# Designing a minibinder against a probable nicotinate-nucleotide adenylyltransferase

The target is a probable nicotinate-nucleotide adenylyltransferase from Gammaproteobacteria.

Target sequence: MRKRVGVYGGMFDPVHCGHLAVAELAVEALSLDRILLVPCKLPNHRHAASASGPQRLDMLGLACAKKPQLEASPIELEREGVSYSVDTLAQLRAADPDTDFVFVLGRDAFEGLPRWERWERLLDENLLAVVSRPGVSVSRESADLTQLKARQVASPEALFSAAAGKVILLDELQSPLSSTLVRAAIAKEGLTEDGGRERWLPSAVQAYIETHGLYKKSDNKD

Starting binder: MLTFVEFADKFMDLLEELAKINPEKYREFFRIFEEYLEELIEAEEEDYQEIFDEFKEEFSRFLK

Backbone model:
Amino acid sequence: MRKRVGVYGGMFDPVHCGHLAVAELAVEALSLDRILLVPCKLPNHRHAASASGPQRLDMLGLACAKKPQLEASPIELEREGVSYSVDTLAQLRAADPDTDFVFVLGRDAFEGLPRWERWERLLDENLLAVVSRPGVSVSRESADLTQLKARQVASPEALFSAAAGKVILLDELQSPLSSTLVRAAIAKEGLTEDGGRERWLPSAVQAYIETHGLYKKSDNKD
Amino acid sequence: MLTFVEFADKFMDLLEELAKINPEKYREFFRIFEEYLEELIEAEEEDYQEIFDEFKEEFSRFLK
């Protein structure tokens, strides 16, 4: 009776097939009704996003168009000011109290959690799914190993039986694709005309990038 | 001479082979892959083959 909805945040600059694979894994592994792909407003300390928030949302919409369980969500982009994941999850819970939300993130994002705004509250108030195999090494300084041992459950049933504060590890190899790799390829070579990049990007996303002139070689940011 | 995308694909092909053979070794090697990929991204075209050759040698040593 209660719906299960994933929340997958990221820059998506641009969205690529590695992101879609994570989203589809989460839907399958957790038996989700839907997963929301939520582009963040601005990067924190990394280089500014090359595509605008609306453009990243547009590309997500295109990437999800033929995948009915995946949905692009503007929730962070529509919020005024700085948008934090803890606030996004609280907003979703408040708007739909009969839904079980699970925050989906990759291993690298999980390892970086201690740098996030109110990260301990994020863990305490939510269910998390981390896409990575158990036992992958983490930073020695990170509290995430301690938090993982304290919070980890072994099954989706155990995860969703809890109100909050639990983490499940989803057994998937980390994709070698990254938005940085995609942007570098476009900057160095442009887009290929033969469509051979479907391994990297959905065709509709590639067409959008071409039409809008995104990620073209520019003056050195340094 | 191969392009950046063709070299990136060759890097990923080796990783995909490793993933099929030994997923735990894939995870151990992934950090090394990321380091070489960053080098490839920052490099000029004339250096791609050398970077890939070094990556292949590291990959081979890792499997031994």

All structures and outcomes here come from computation, not from measurements of binding.

## Glu16Gln/Arg31Ser/Ala43Glu

How does the starting binder, the first working design, respond to these substitutions?

Result: The mutant underperforms badly in silico. Binder Glu16 forms a salt bridge with target Arg199, which neutral Gln only grazes. Position 31 has no steady contact either way, and position 43 keeps its backbone hydrogen bond to target Lys188. The broken bridge alone need not explain the drop.

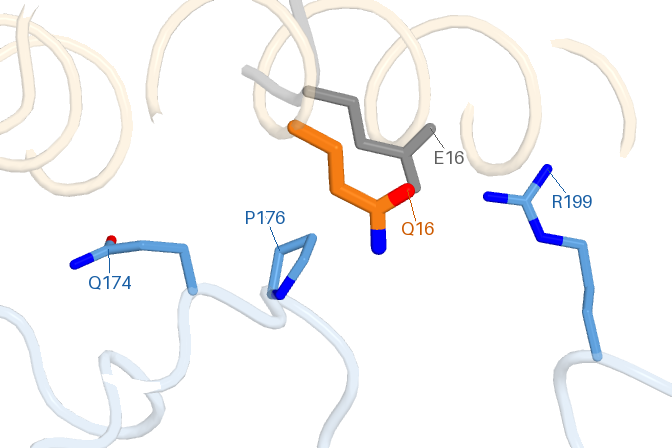
Glu16Gln near target Gln174, Pro176 and Arg199, with the old side chain gray, the new one orange and target residues blue. Each close-up shows one of several predicted models, with close polar atoms joined by dashes; only those that persist from model to model count as bonds in the text.

## Phe4Leu/Arg27His/Phe33Leu

What happens when three large side chains shrink?

Result: Predicted binding is much weaker. In the binder's first helix, Leu4 keeps target Ala184 and Ala185 but loses Phe's packing with Leu181, Lys188 and Glu189. His27 trades target Arg133, Val136 and Leu173 for Pro134, while Leu33 still meets Pro176. Lost packing plausibly outweighs a new bridge from binder Glu34 to target Arg133.

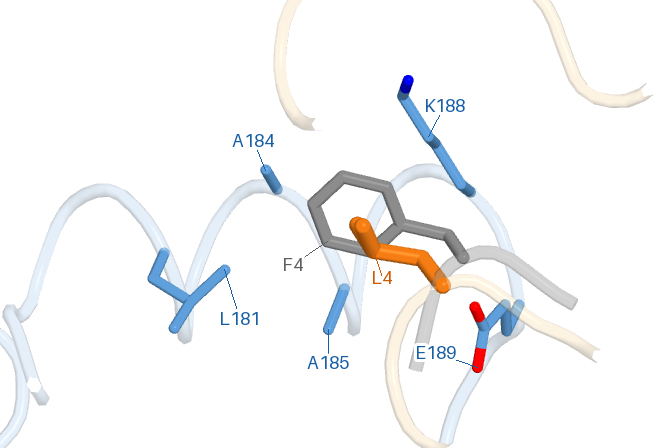
Phe4Leu beside target Leu181, Ala184, Ala185, Lys188 and Glu189.

## Asp13Ser/Glu16His/Arg31Ala

What if three charged residues are replaced?

Result: The mutant performs about the same in silico. Binder positions 13 and 16 both lose their salt bridges to target Arg199, and position 31 stays uninvolved. Binder Tyr26 and Phe30 pick up target Pro134. The bridges appear dispensable, though the new packing may compensate.

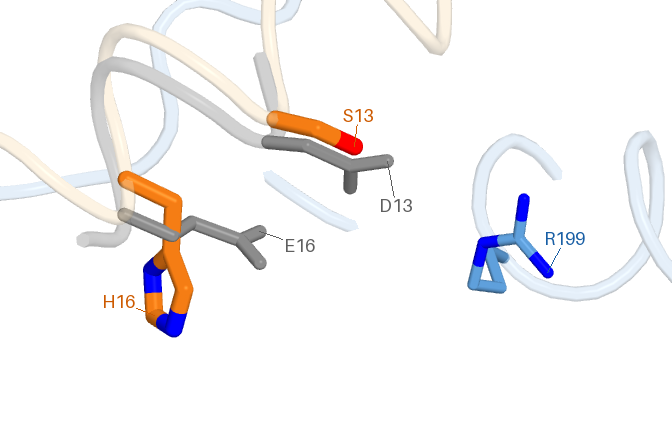
Glu16His and Asp13Ser near target Arg199.

## Asp13Gln/Leu37Phe/Ala43Gly

How do an amide, a ring and a glycine fare together?

Result: This mutant is predicted to bind far more weakly. Binder Gln13 gives up the bridge to target Arg199, a loss tolerated in the previous mutant. Phe37 still meets target Leu181 and Gly43 still bonds to Lys188, but binder Tyr48 loses its hydrogen bond to that lysine. Extra bulk at 37 or a looser loop at 43 could be responsible.

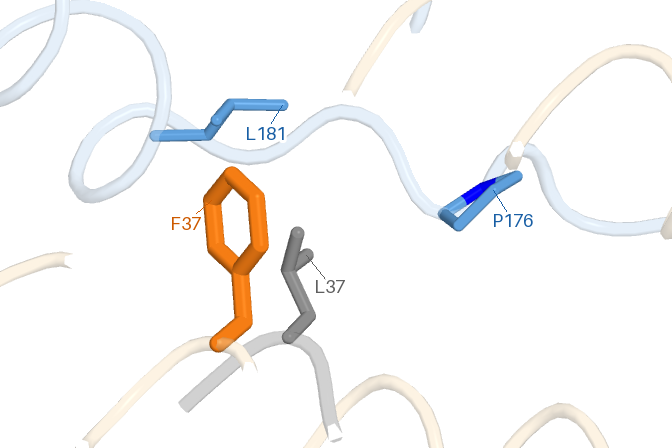
Leu37Phe beside target Pro176 and Leu181.

## Asp9Glu/Ala19Phe/Ile41Lys

What comes of a longer acid, an added ring and a new lysine?

Result: The mutant underperforms in silico. Binder Glu9 loses the bridge to target Arg199 but keeps a hydrogen bond to Trp200 and now rests against it. Phe19 reaches target Leu173, which Ala only brushed. Lys41 retains Ile's contacts with target Ala184 and Lys188, though placing a positive charge near Lys188 may be costly.

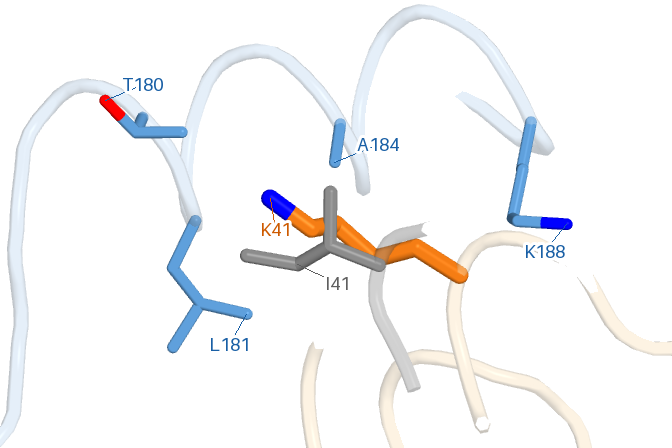
Ile41Lys near target Thr180, Leu181, Ala184 and Lys188.

## Val5Phe/Leu37Phe/Ile41Met

What do three different hydrophobic side chains do?

Result: Modelled binding weakens sharply. Binder Phe5 adds target Ala185 and Leu191 to its neighbors but loses Val's backbone hydrogen bond to Glu189. Phe37 stays on target Leu181. Met41 loses the backbone bond to target Lys188, and both it and binder Phe4 leave Ala184. The bulkier groups may unseat the binder from this target helix.

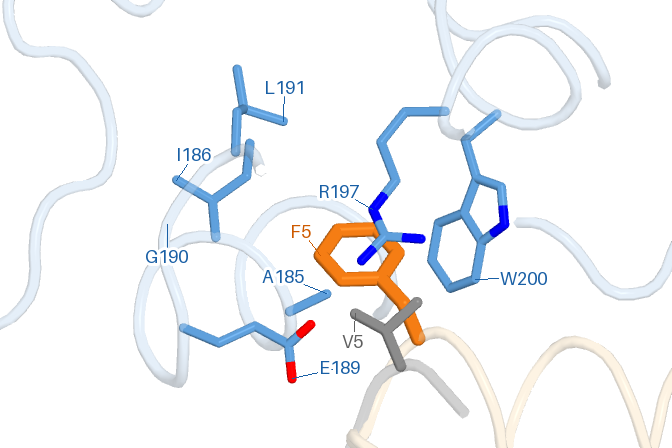
Val5Phe among target residues including Ala185, Glu189, Leu191, Arg197 and Trp200.

## Ala8Lys/Tyr26Trp/Leu37Ile

How does the binder take substitutions across its first two helices?

Result: It underperforms by a wide margin in silico. No reliable bound arrangement emerges, so the new contacts are unknown. Originally, binder Ala8 sits against target Trp200, Tyr26 against Leu173 and Leu37 against Leu181. A long, charged Lys or a bulky Trp may not fit, but neither is tested alone.

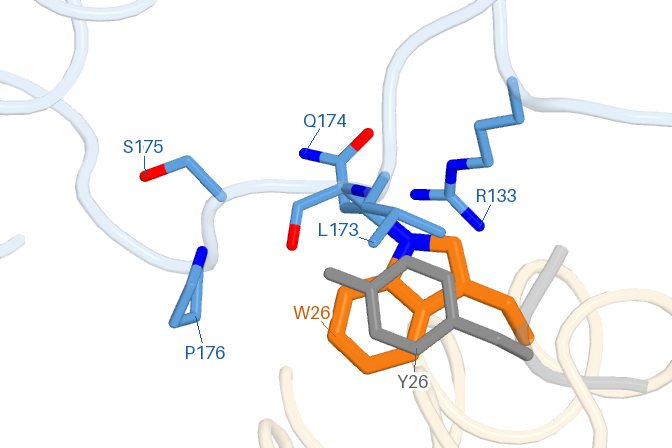
Tyr26Trp with target Arg133, Leu173, Gln174, Ser175 and Pro176.

## Phe4Leu/Arg27Lys/Ala43Thr

What does Leu4 do in different company?

Result: Binding is predicted to be much weaker, and the binder's placement is uncertain. The substitutions alter residues that meet the target's Leu181–Glu189 stretch, Leu173 and Lys188, respectively. Both Phe4Leu mutants fare poorly, suggesting that the ring matters, although both also replace binder Arg27.

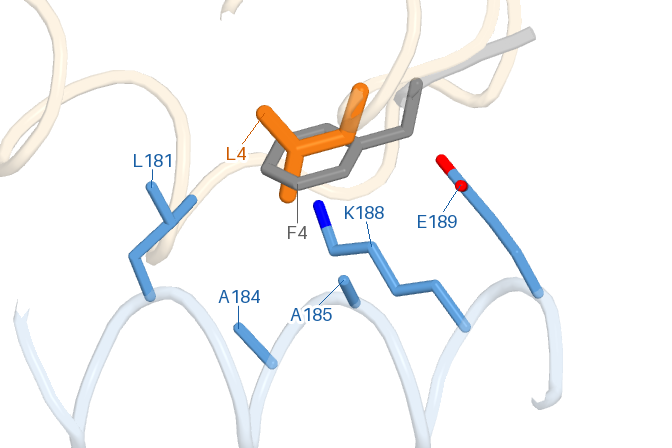
Phe4Leu with target Leu181, Ala184, Ala185, Lys188 and Glu189.

## Pro23Phe

What if an aromatic ring replaces this proline in the binder's second helix?

Result: The mutant is predicted to bind more weakly. Pro23 lies against target Leu173, whereas Phe only skims Glu172. The compact proline ring probably suits this hydrophobic spot better.

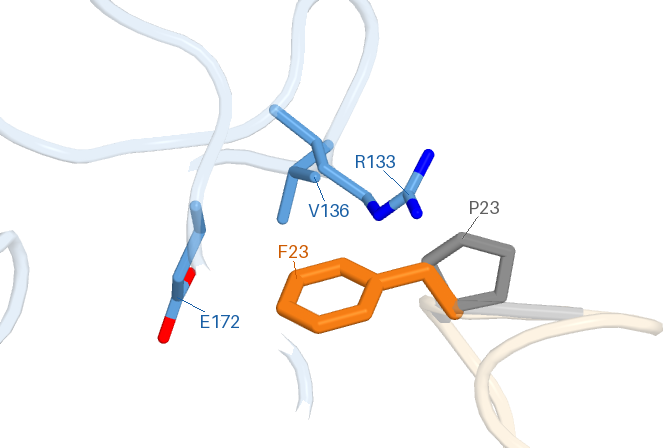
Pro23Phe near target Arg133, Val136 and Glu172, with the old binder laid onto the new pose.

## Val5Leu/Asp13Lys/Leu40Asn

What follows from a longer hydrophobe, a charge reversal and a polar swap?

Result: The mutant heavily underperforms in silico, with no dependable model of the complex. Binder Val5 normally fits against target Glu189, Arg197 and Trp200, while Leu40 hardly reaches Lys188. Leu5 might crowd its site, and Lys13 might repel target Arg199, but their effects cannot be separated.

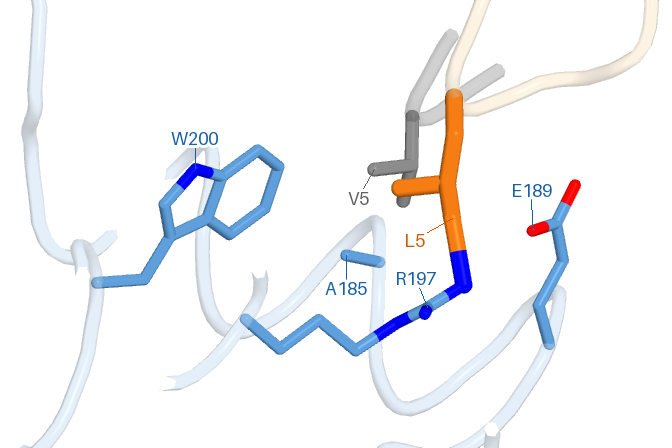
Val5Leu with target Ala185, Glu189, Arg197 and Trp200.

## Tyr26Ile

How does an aliphatic side chain compare with tyrosine here?

Result: Predicted binding falls steeply. Binder Tyr26 both covers target Leu173 and hydrogen-bonds to the Gln174 backbone. Ile does neither and merely brushes Pro134. This target loop seems to need tyrosine's reach and polar tip.

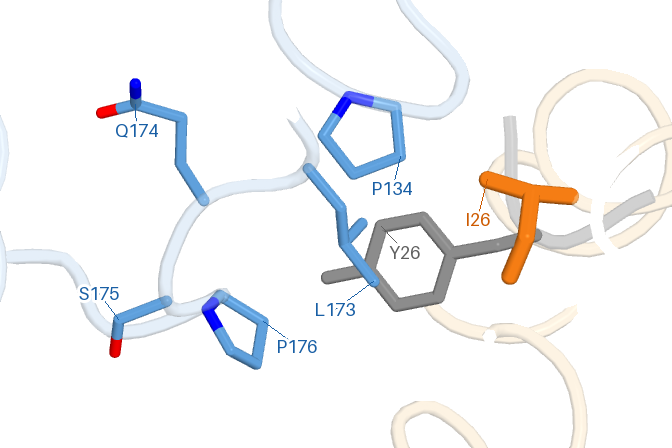
Tyr26Ile near target Pro134, Leu173, Gln174, Ser175 and Pro176.

## Leu37Ile

What does this isomer swap do by itself?

Result: The mutant outperforms the working design in silico and takes its place. Binder Ile37 touches target Leu181 more lightly than Leu did, while binder Asp9 gains a backbone hydrogen bond with target Arg199. The contacts do not clearly explain the gain, though the binder may seat differently. The earlier loss with Ile37 therefore probably owes more to Ala8Lys or Tyr26Trp.

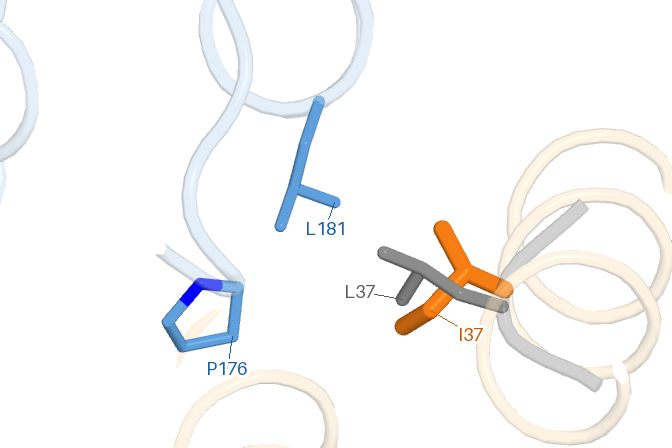
Leu37Ile beside target Pro176 and Leu181.

## Ala19Leu

What does a larger side chain at 19 do in the Ile37 design?

Result: Weaker binding is predicted. Binder Leu19 presses against target Pro134 and Leu173, where Ala scarcely reached Leu173. The added contact does not explain the loss, but Ala19Phe also appeared in an underperforming mutant, so bulk may be unwelcome here.

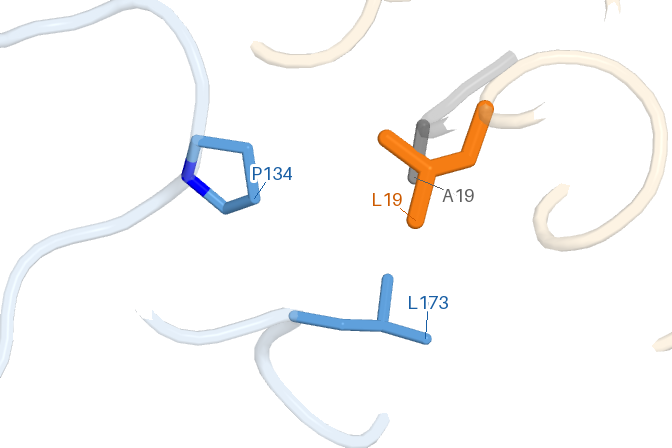
Ala19Leu beside target Pro134 and Leu173.

## Asp9Glu/Met12Phe/Phe33Tyr

How do a longer acid, a new ring and an added hydroxyl combine?

Result: The mutant is predicted to bind more tightly and becomes the working design. Binder Phe12 occupies Met's site among target Pro176, Leu177, Leu181, Arg199 and Trp200, perhaps filling it more rigidly. Tyr33 adds a hydrogen bond to the target Pro176 backbone. Glu9 gives up its bonds to target Arg199 and leans on Trp200, keeping its hydrogen bond there. Binder Ile37 and Ile41 both settle against target Leu181. No single substitution can take the credit, and Asp9Glu also occurred in an underperforming mutant.

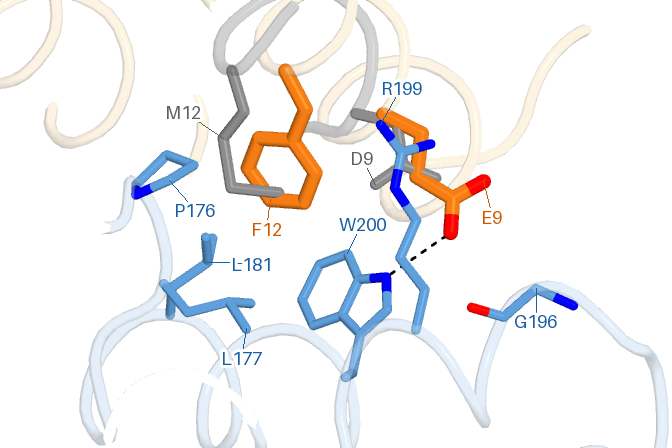
Met12Phe and Asp9Glu among target Pro176, Leu177, Leu181, Gly196, Arg199 and Trp200.

## Phe30Gln

What happens when this ring gives way to a polar amide?

Result: The mutant underperforms severely in silico. Binder Phe30 lies across target Gln174, Ser175 and Pro176, whereas Gln only grazes Arg133 and Pro134. Binder Leu15 and Pro23 also lose their packing, and Arg27 loses a bridge to target Asp171 and nears the like-charged Arg107. The ring probably steadies this whole side of the interface.

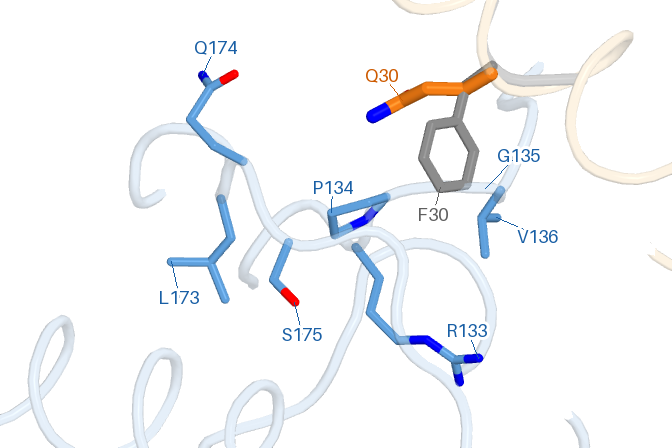
Phe30Gln near target residues including Arg133, Pro134, Gln174 and Ser175.

## What does this target want from a binder?

The best design carries Asp9Glu/Met12Phe/Phe33Tyr/Leu37Ile. It far outperforms the starting binder in silico, with a confidently modelled interface.

Final binder: MLTFVEFAEKFFDLLEELAKINPEKYREFFRIYEEYIEELIEAEEEDYQEIFDEFKEEFSRFLK

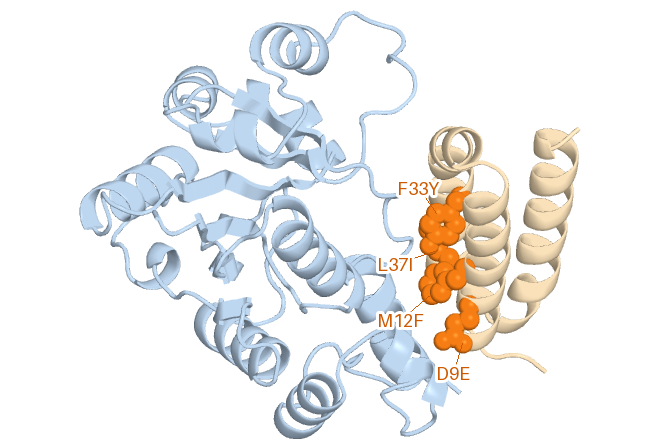
The final complex, with the target pale blue, the binder pale orange and side chains that differ from the start as orange spheres.

Along the target's Leu173–Pro176 loop, the predictions favor binder Pro23, Tyr26 and Phe30, each supported by a single-substitution mutant. Rings supply the packing, and tyrosines at 26 and 33 can also bond to the target backbone.

Against the target helix spanning Leu181 to Glu189, they favor Ile37 and, less certainly, aromatic Phe4 with branched Val5 and Ile41. Around target Trp200, the best design places small Ala8, hydrogen-bonding Glu9 and aromatic Phe12. Apart from Ile37, the evidence for these choices comes from combined substitutions.

The salt bridges from binder positions 13 and 16 to target Arg199 look optional. The predictions discourage removing the rings at binder positions 26 and 30 or enlarging 19 and 23. More tentatively, they argue against shrinking Phe4, adding bulk at 5 or 37, and putting lysine at 8, 13 or 41.